Side-chain changes in an antibody Fv against UPF0102 protein CAAU_1667

The site on the bacterial UPF0102 protein CAAU_1667 poses a problem of mixed chemistry. Its helical face sets hydrophobic side chains among lysines, glutamates and arginine, with strands and loops alongside. A binder has to cover nonpolar surface while leaving the charged groups either water or a partner.

Target sequence: MFNKKKLGYLGEEIASRYLINKGYLIIQKNFRTKFGEIDIIARDGRYLVFVEVKLRKSLNLGYPREAVDYYKQQRIRNLANLYLAKKRIKDAFIRFDVVEIMLDENENVKSIYLIQNAFE

Starting Fv: VH: QVQLVQSGAEVKKPGSSVKVSCKASGGTSSIALIHWVRQAPGQGLEWMGGILPNLNIADYNQRFKGRVTITADESTSTAYMELSSLRSEDTAVYYCARTDFPLSSETLDDYWGQGTLVTVSS VL: DIVMTQTPLSLSVTPGQPASISCRSSQSLGLDSDYIYLHWYLQKPGQSPQLLIYFASDRASGVPDRFSGSGSGTDFTLKISRVEAEDVGVYYCMQDFQSPYTFGQGTKLEIK

Predicted starting complex, target first:
């Protein structure tokens, strides 16, 4: 059976380490509700940042980078609002970032790409 | 079989630095997480920091206030932990631990080095 | 920092009898997550620690099925259904939900 937990954990660890190296402070990983999940919640300076992690295997051909589609963006926005309400956070600067991790066929990291403020 | 072999015991004076090595051998995964954990005599375990060796990206326990530097050299499959401005309270056994994430496996693989005793004496 | 509190700190068990060790975290370690950021380690006398249980309930490779883990949120339990002489050592829970990663203070298991 393909271990979905291990892939999620791996993506979070890679992305978290990368973000820490970029000066982020990790608040929480894998915030899940019945409406979906946010992969990483972090602080970058004054911003409370909601991060989507995309972990993909390369297929040799270099597929085009996929943006977070409109429906996924709406879900993430709604989950961010739910997090703010649950934690009773007010007066926060909010940002949505994306970390894309590409693995090659030998499980080496081929690339990591951070897109800050990827959508509103 | 993955084995982690650490550098040998060291005796240091207060104010100096120590650098402990941790070399992996055996069929290691290319994606791994390495932690450094210490244990003072008769005490429990304390996490010092960790690194993703293939990215050479580290995270640290801020309790050490920048005295710890963790690095990795993928060409030699070796991770390093350097602790500076040593104090007597830093006398401990220092462990490296490696968690491998092979995508074909359903389990996590966990390995620990033998430990390195660092004695800081006045 | 997330504080991990173990009880009991010491445990004497007759061989063949069960043992139970509790770990409590100062914050939830995965109630709102697909997996629980709580792990159990054993350090046998004179040895390095070794992983027993990860994600609260999953046994590490080579760990006998007499070891089991359970719990969620802030309350976790490690159980040994029948203690054997080789189970002697110090048991630690550990969280990797939030940096710095932290261990419980340890539970020493001895044979009576």
């Amino acid at each position: 059976m393909f271990n979905k937990k291990k892939l999620g954990y791996l993506g979070e660890e890679i992305a978290s380490r990368y973000l820490i190296n970029k000066g982020y402070l990790i608040i929480q990983k894998n915030f899940r509700t019945k409406f979906g999940e946010i992969d990483i919640i972090a602080r970058d300076g004054r911003y409370l940042v909601f991060v989507e992690v995309k972990l993909r295997k390369s297929l040799n051909l270099g597929y085009p980078r996929e943006a977070v589609d409109y429906y996924k963006q709406q879900r993430i926005r709604n989950l961010a609002n739910l997090y703010l309400a649950k934690k009773r956070i007010k007066d926060a600067f909010i940002r949505f970032d994306v970390v894309e991790i590409m693995l090659d066929e030998n499980e080496n990291v081929k690339s990591i790409y951070l897109i800050q403020n990827a959508f509103e | 079989q993955v084995q982690l072999v650490q550098s040998g015991a060291e005796v240091k004076k207060p104010g100096s630095s120590v650098k402990v090595s941790c070399k992996a051998s055996g069929g290691t995964s290319s994606i791994a997480l390495i932690h450094w954990v210490r244990q003072a005599p008769g005490q429990g375990l304390e996490w010092m920091g960790g690194i993703l060796p293939n990215l050479n990206i580290a995270d640290y326990n801020q309790r050490f206030k920048g005295r710890v530097t963790i690095t990795a050299d993928e060409s030699t499959s070796t991770a390093y932990m350097e602790l500076s401005s040593l104090r007597s309270e830093d006398t401990a056994v220092y462990y490296c631990a490696r968690t491998d994430f092979p995508l074909s496996s359903e389990t996590l693989d966990d390995y620990w080095g033998q430990g390195t005793l660092v004695t800081v004496s006045s | 920092d997330i504080v991990m509190t173990q009880t009991p700190l010491s445990l004497s068990v007759t061989p063949g009898q069960p043992a139970s060790i509790s770990c409590r975290s100062s914050q939830s370690l995965g109630l709102d997550s697909d997996y629980i950021y709580l792990h159990w380690y054993l350090q046998k006398p004179g040895q390095s620690p070794q992983l027993l249980i990860y994600f609260a309930s999953d046994r590490a490779s080579g760990v006998p099925d007499r070891f089991s883990g359970s719990g969620s949120g802030t309350d976790f339990t490690l159980k040994i259904s029948r203690v054997e002489a080789e189970d002697v050592g110090v048991y630690y829970c550990m969280q990797d939900f939030q940096s710095p990663y932290t261990f419980g203070q340890g539970t020493k298991l001895e044979i009576k």

All structures and outcomes here are computed, so each shift in binding is a prediction rather than a measurement. Binder residues are marked HC (heavy chain) or LC (light chain), and unmarked residues belong to the target. Numbering is sequential along each chain.

1. The LC S33Y + LC Y35Q candidate's predicted grip on the target is looser than that of the start. In CDR-L1, LC Y35 lies against K5, G8, Y9, E12 and N30, hydrogen bonding to E12 and the helix backbone. Glutamine holds only K5, while LC Y33 gives up the serine's bond to N30 and merely grazes K34. Either loss could matter, and the start remains the running best.

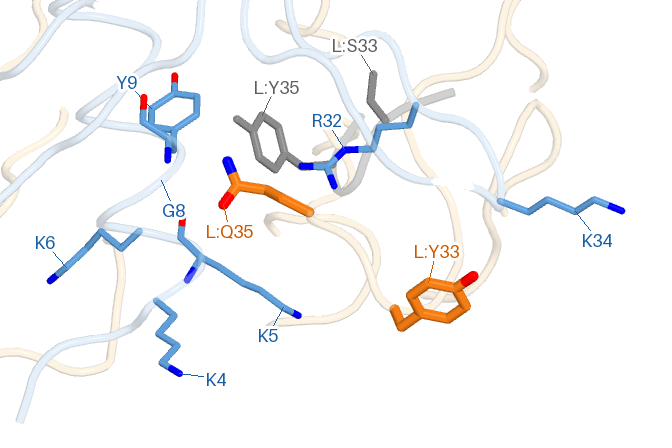
LC Y35Q and LC S33Y near K5, G8, Y9 and K34, with old side chains gray, new ones orange and target residues blue. Each close-up shows one of several predicted models, with close polar atoms joined by dashes; the text counts only contacts that most of the models share.

2. The HC I31M + HC G50Y + LC Y35W candidate shows far poorer predicted binding. No reliable pose emerges, so there are no new contacts to read. The backbone of HC G50 bonds to R17 in the running best, and a ring may not fit there, but the other changes could also be responsible.

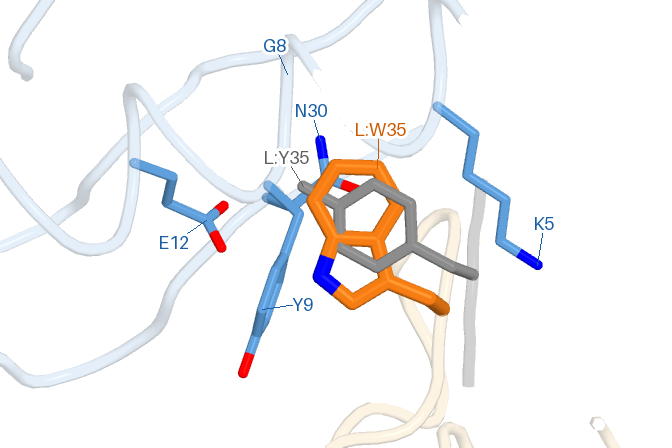
LC Y35W with target residues K5, G8, Y9, E12 and N30.

3. Our model suggests that HC N54S + LC Y101D greatly hinders recognition of the target. Again the complex cannot be placed with confidence. HC N54 only brushes V109, whereas LC Y101 hydrogen bonds to E13, so suspicion falls on replacing that donor with a short acid near a glutamate.

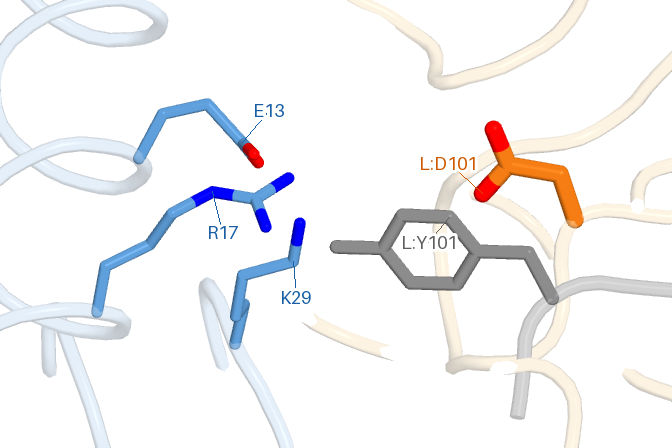
LC Y101D with target residues E13, R17 and K29.

4. HC L52I + HC I57L is predicted to strengthen binding to the target. In CDR-H2, HC I52 keeps the packing against I14 and R17, and HC L57 adds N21 to its contacts with R17 and Y18. Nearby, HC L55 reaches I14 and the HC A58 backbone bonds to N21, although HC I31 and LC Y35 shed some contacts. Moving the side-chain branches seems to seat this loop better on the helix. The pair becomes the running best.

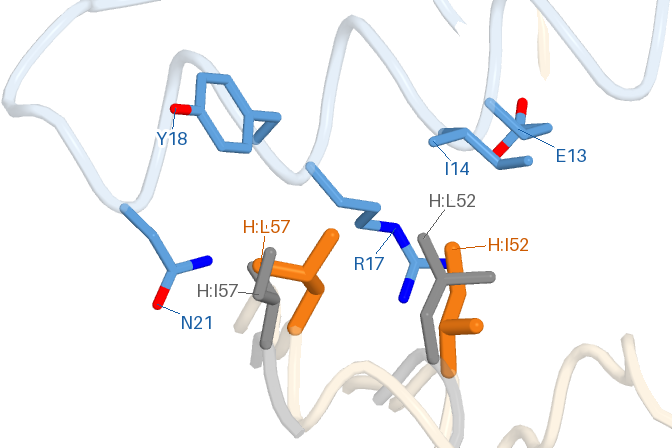
HC I57L and HC L52I beside I14, R17, Y18 and N21.

5. The binder is changed by HC G50K + HC L57I, and the computed outcome is a steep decline in binding. The lysine forms a salt bridge with E13, but HC I57 lacks the Y18 contact, and the links from HC L55 to I14 and HC A58 to N21 disappear. Like tyrosine, lysine may crowd a place suited to glycine.

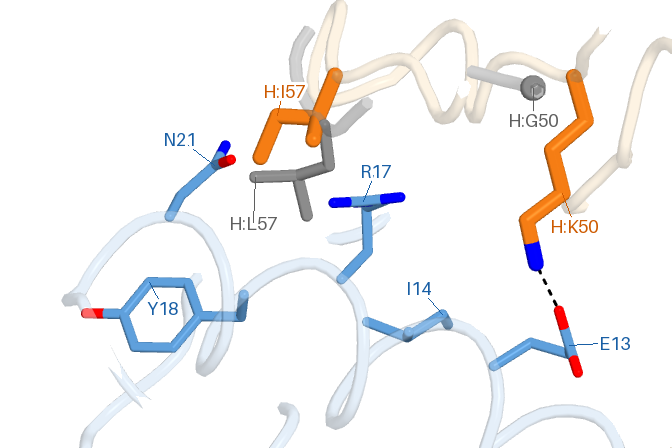
HC L57I and HC G50K beside E13, R17, Y18 and N21.

6. The HC P102R + LC Q98L candidate's modelled grip is tighter than that of the running best. HC R102 makes the same backbone bond to K6 as proline does. In CDR-L3, LC L98 trades a hydrogen bond to the I27 backbone for packing against I26 and I27. Matching leucine to these nonpolar strand residues is a plausible source of the gain, though it is not tested alone. Both changes carry forward.

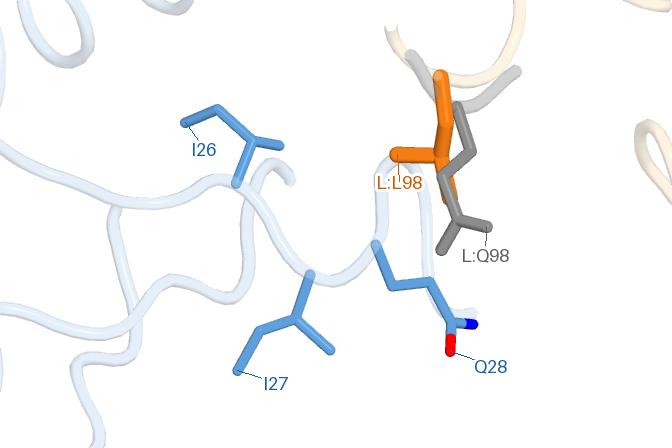
LC Q98L beside I26, I27 and Q28.

7. The HC S30R + HC L108I candidate shows essentially unchanged binding in the prediction. HC R30 keeps a hydrogen bond to N108 but loses the one to the E107 backbone, while HC I108 rests more firmly on K6. These small trades may cancel, and neither change is kept.

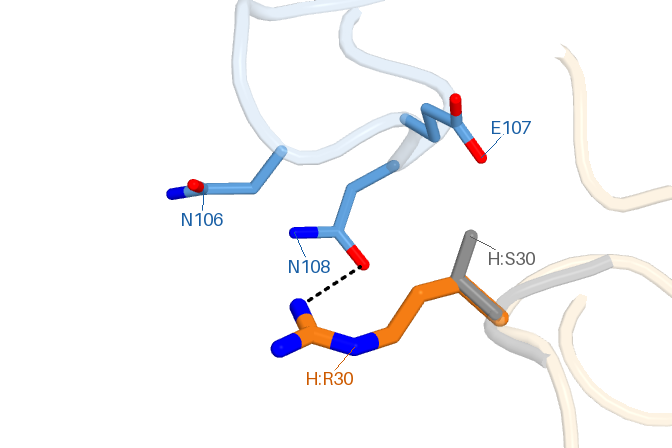
HC S30R beside N106, E107 and N108.

8. Our model suggests that LC D34L + LC D96S + LC L98S hinders recognition. LC position 34 makes only glancing contact with either side chain. LC S96 preserves the hydrogen bonds to Y9 and K29 but no longer packs against Y9, and LC S98 lets go of I26 and I27. Lost packing along CDR-L3 is the likely cost.

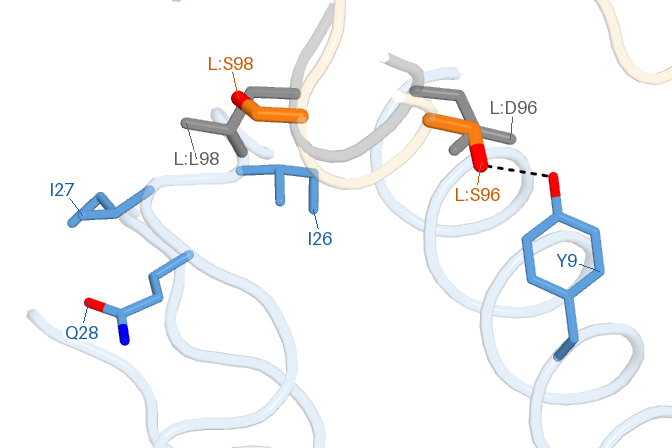
LC D96S and LC L98S with Y9, I26, I27 and Q28.

9. HC I31D + HC R102L + LC Y101F is expected to weaken binding severely. The Fv adopts a different pose, with HC D31 pairing with K86 and HC L102 lying against F31 and K86. The original pose may depend on HC I31 covering L10, or on the LC Y101 hydroxyl bonding to E13, which phenylalanine cannot do.

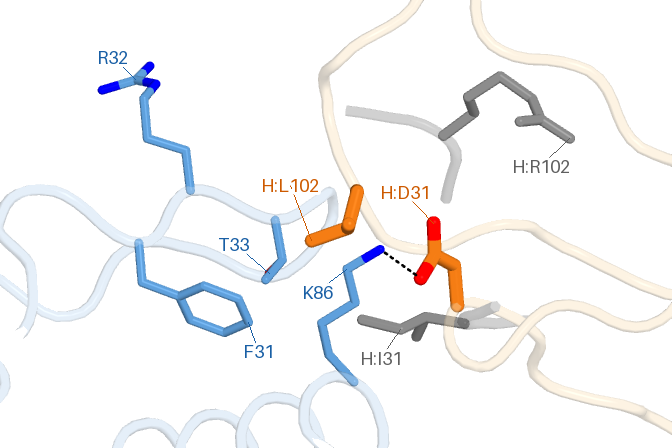
HC R102L and HC I31D near F31, R32, T33 and K86, with the old binder laid onto the new pose.

10. The next change is HC L57I + LC S33D, and predicted binding declines. HC I57 loses the N21 contact and the backbone bond to R17, and HC L55 again leaves I14. LC D33 exchanges a hydrogen bond to N30 for a salt bridge with R32. Together with candidate 5, this hints that branching close to the backbone suits HC position 57 poorly.

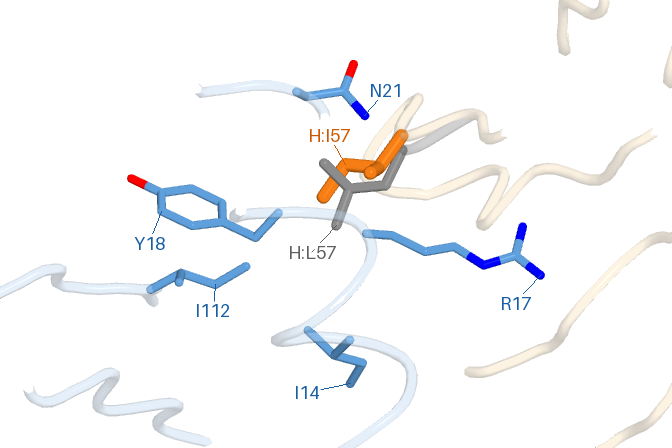
HC L57I among I14, R17, Y18 and N21.

11. The HC S30H + LC D32R candidate's computed grip is about as tight as before. HC H30 has no lasting contact in place of the serine's bonds to E107 and N108, and LC R32 only skims the target's R32, losing a backbone bond. Those bonds apparently contribute little. The running best stays.

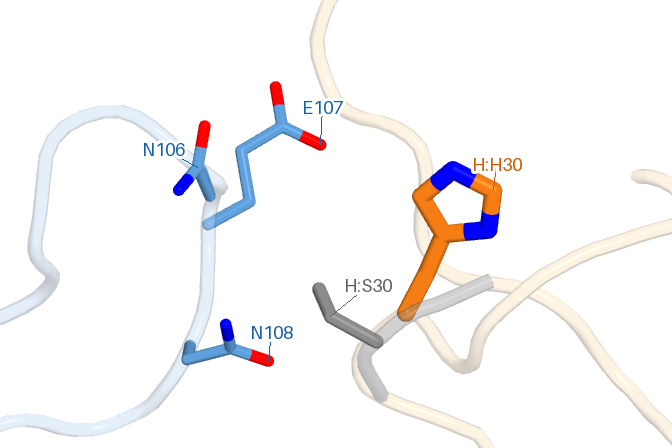
HC S30H near N106, E107 and N108.

12. The HC L103I + HC E106H candidate shows poorer modelled binding. In CDR-H3, HC I103 adds packing against L10, and HC H106 meets F2 and N3 and bonds to K6 through its backbone. However, the backbones of HC R102, HC S105 and HC T107 all release K6. The loop's hold on that lysine may be worth more than the added packing.

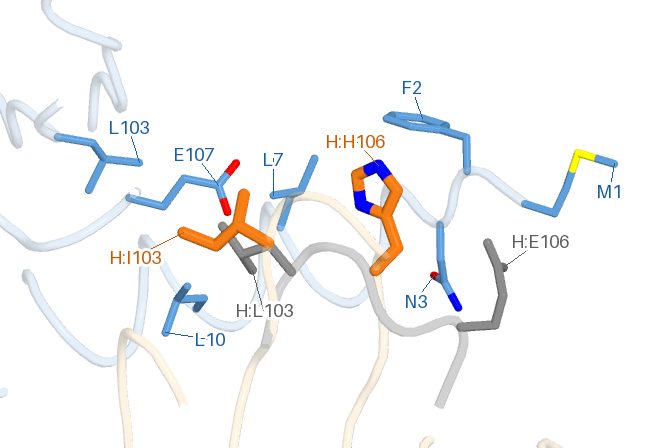
HC L103I and HC E106H with F2, N3, L7, L10 and E107.

13. Our model suggests that LC Y35E + LC F55I impairs recognition. LC I55 still touches K5 and Y9, as phenylalanine does. LC E35 loses the tyrosine's bond to E12 and most of its packing, and brings a negative charge close to E12 and E37. Repulsion probably compounds the loss of the ring.

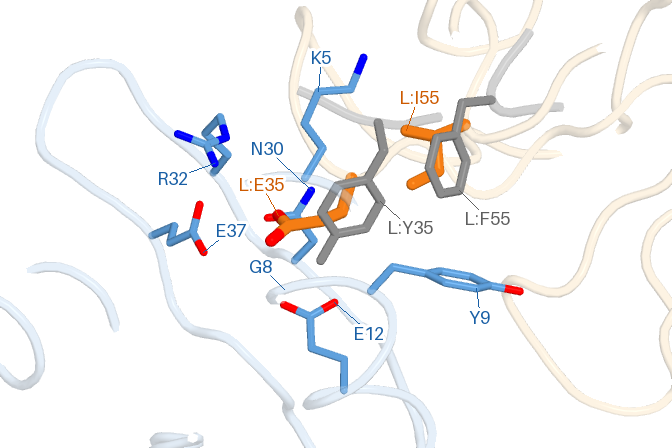
LC Y35E and LC F55I with K5, Y9, E12 and E37.

14. LC D32Y + LC Y37L + LC F97Y strengthens predicted binding. LC Y32 keeps the backbone bond to R32 and adds packing, a familiar arrangement for an aromatic ring beside arginine. LC Y97 leaves Q28 but gains a hydrogen bond to the K29 backbone. LC L37 stays on Y9 while giving up K29 and the bond to E12, and HC L33 now reaches Y9 too. The credit cannot be divided, and all three changes enter the running best.

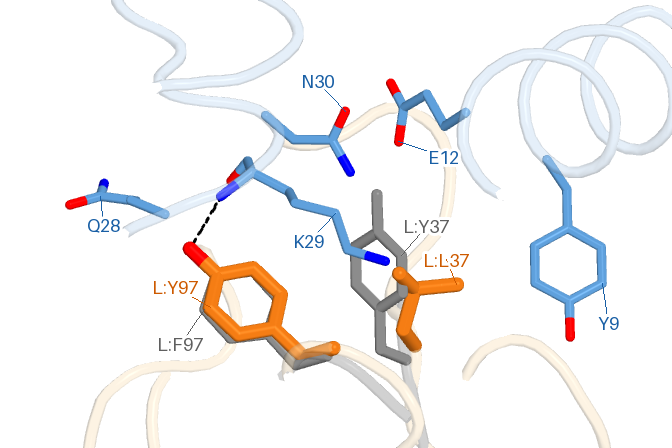
LC Y37L and LC F97Y with Y9, E12, Q28 and K29.

15. The binder receives HC L57Y + LC Y35V, and the modelled outcome is a decline in binding. HC Y57 reaches I112 but loses its backbone bond to R17, and HC L55 comes off I14. LC V35 retains only K5, without the tyrosine's hydrogen bonds. Valine seems too small for that position, though both changes may contribute.

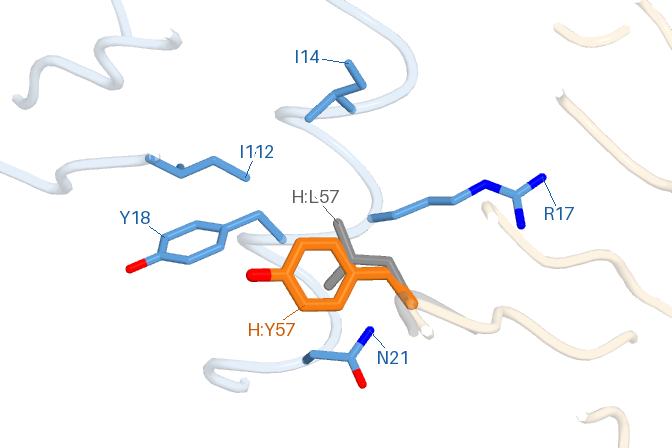
HC L57Y among I14, R17, Y18 and I112.

16. The HC L103V + LC Y101D candidate's grip is predicted to be looser than before. HC V103 keeps F2 and E107 and even adds L7. LC D101 loses the bond to E13, and HC L33 slips off Y9 and E13. As in candidate 3, the aspartate is the likelier cause, although the penalty here is smaller.

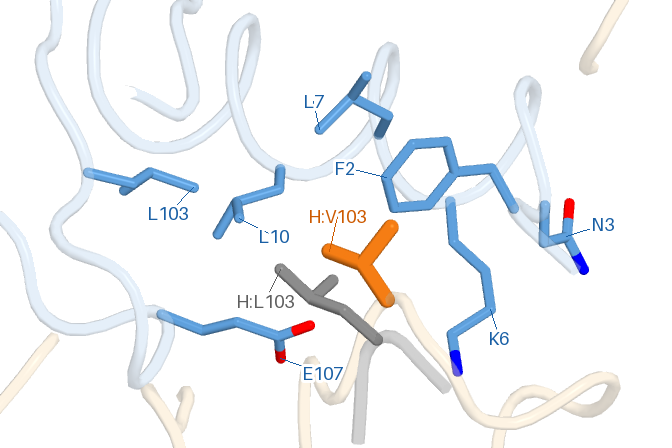
HC L103V near F2, L7, L10 and E107.

17. The HC F101L + HC T107D candidate shows roughly unchanged computed binding. HC L101 covers Y9 and L10 as phenylalanine does, and HC D107 keeps the backbone bond to K6. Neither contact appears to need the original side chain, and the running best stands.

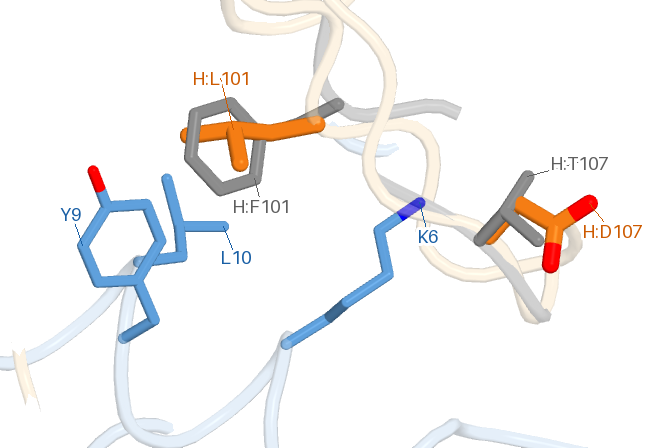
HC F101L and HC T107D beside K6, Y9 and L10.

The best of the series is candidate 14, which is predicted to bind far better than the start and has a confidently modelled interface. It carries HC L52I + HC I57L + HC P102R and LC D32Y + LC Y37L + LC F97Y + LC Q98L.

Final sequence: VH: QVQLVQSGAEVKKPGSSVKVSCKASGGTSSIALIHWVRQAPGQGLEWMGGIIPNLNLADYNQRFKGRVTITADESTSTAYMELSSLRSEDTAVYYCARTDFRLSSETLDDYWGQGTLVTVSS VL: DIVMTQTPLSLSVTPGQPASISCRSSQSLGLYSDYILLHWYLQKPGQSPQLLIYFASDRASGVPDRFSGSGSGTDFTLKISRVEAEDVGVYYCMQDYLSPYTFGQGTKLEIK

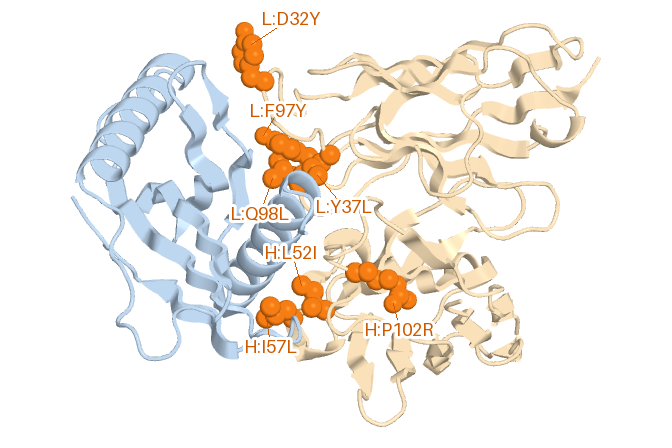
The whole final complex, with the target pale blue, the binder pale orange and side chains that differ from the start as orange spheres.

Because the changes come in groups, preferences at single positions remain inferences. On the helix, the predictions favor tyrosines at LC 35 and LC 101, donating hydrogen bonds to E12 and E13. Every candidate that replaces either fares worse, even with another aromatic residue. Around I14, R17 and Y18, they favor aliphatic packing from HC I52, HC L55 and HC L57, with glycine at HC 50. CDR-H3 does best with its backbone holding K6 and with phenylalanine or leucine at HC 101 over Y9 and L10. Beside the helix, the favored set is LC L98 on I26 and I27, LC Y97 at K29 and LC Y32 against R32. HC 30 and HC 107 appear tolerant.

The predictions argue against bulk at HC 50, isoleucine at HC 57, acids facing E12 or E13, and small polar residues where CDR-L3 packs. They also give no reason to trade packing on the helix for a new salt bridge.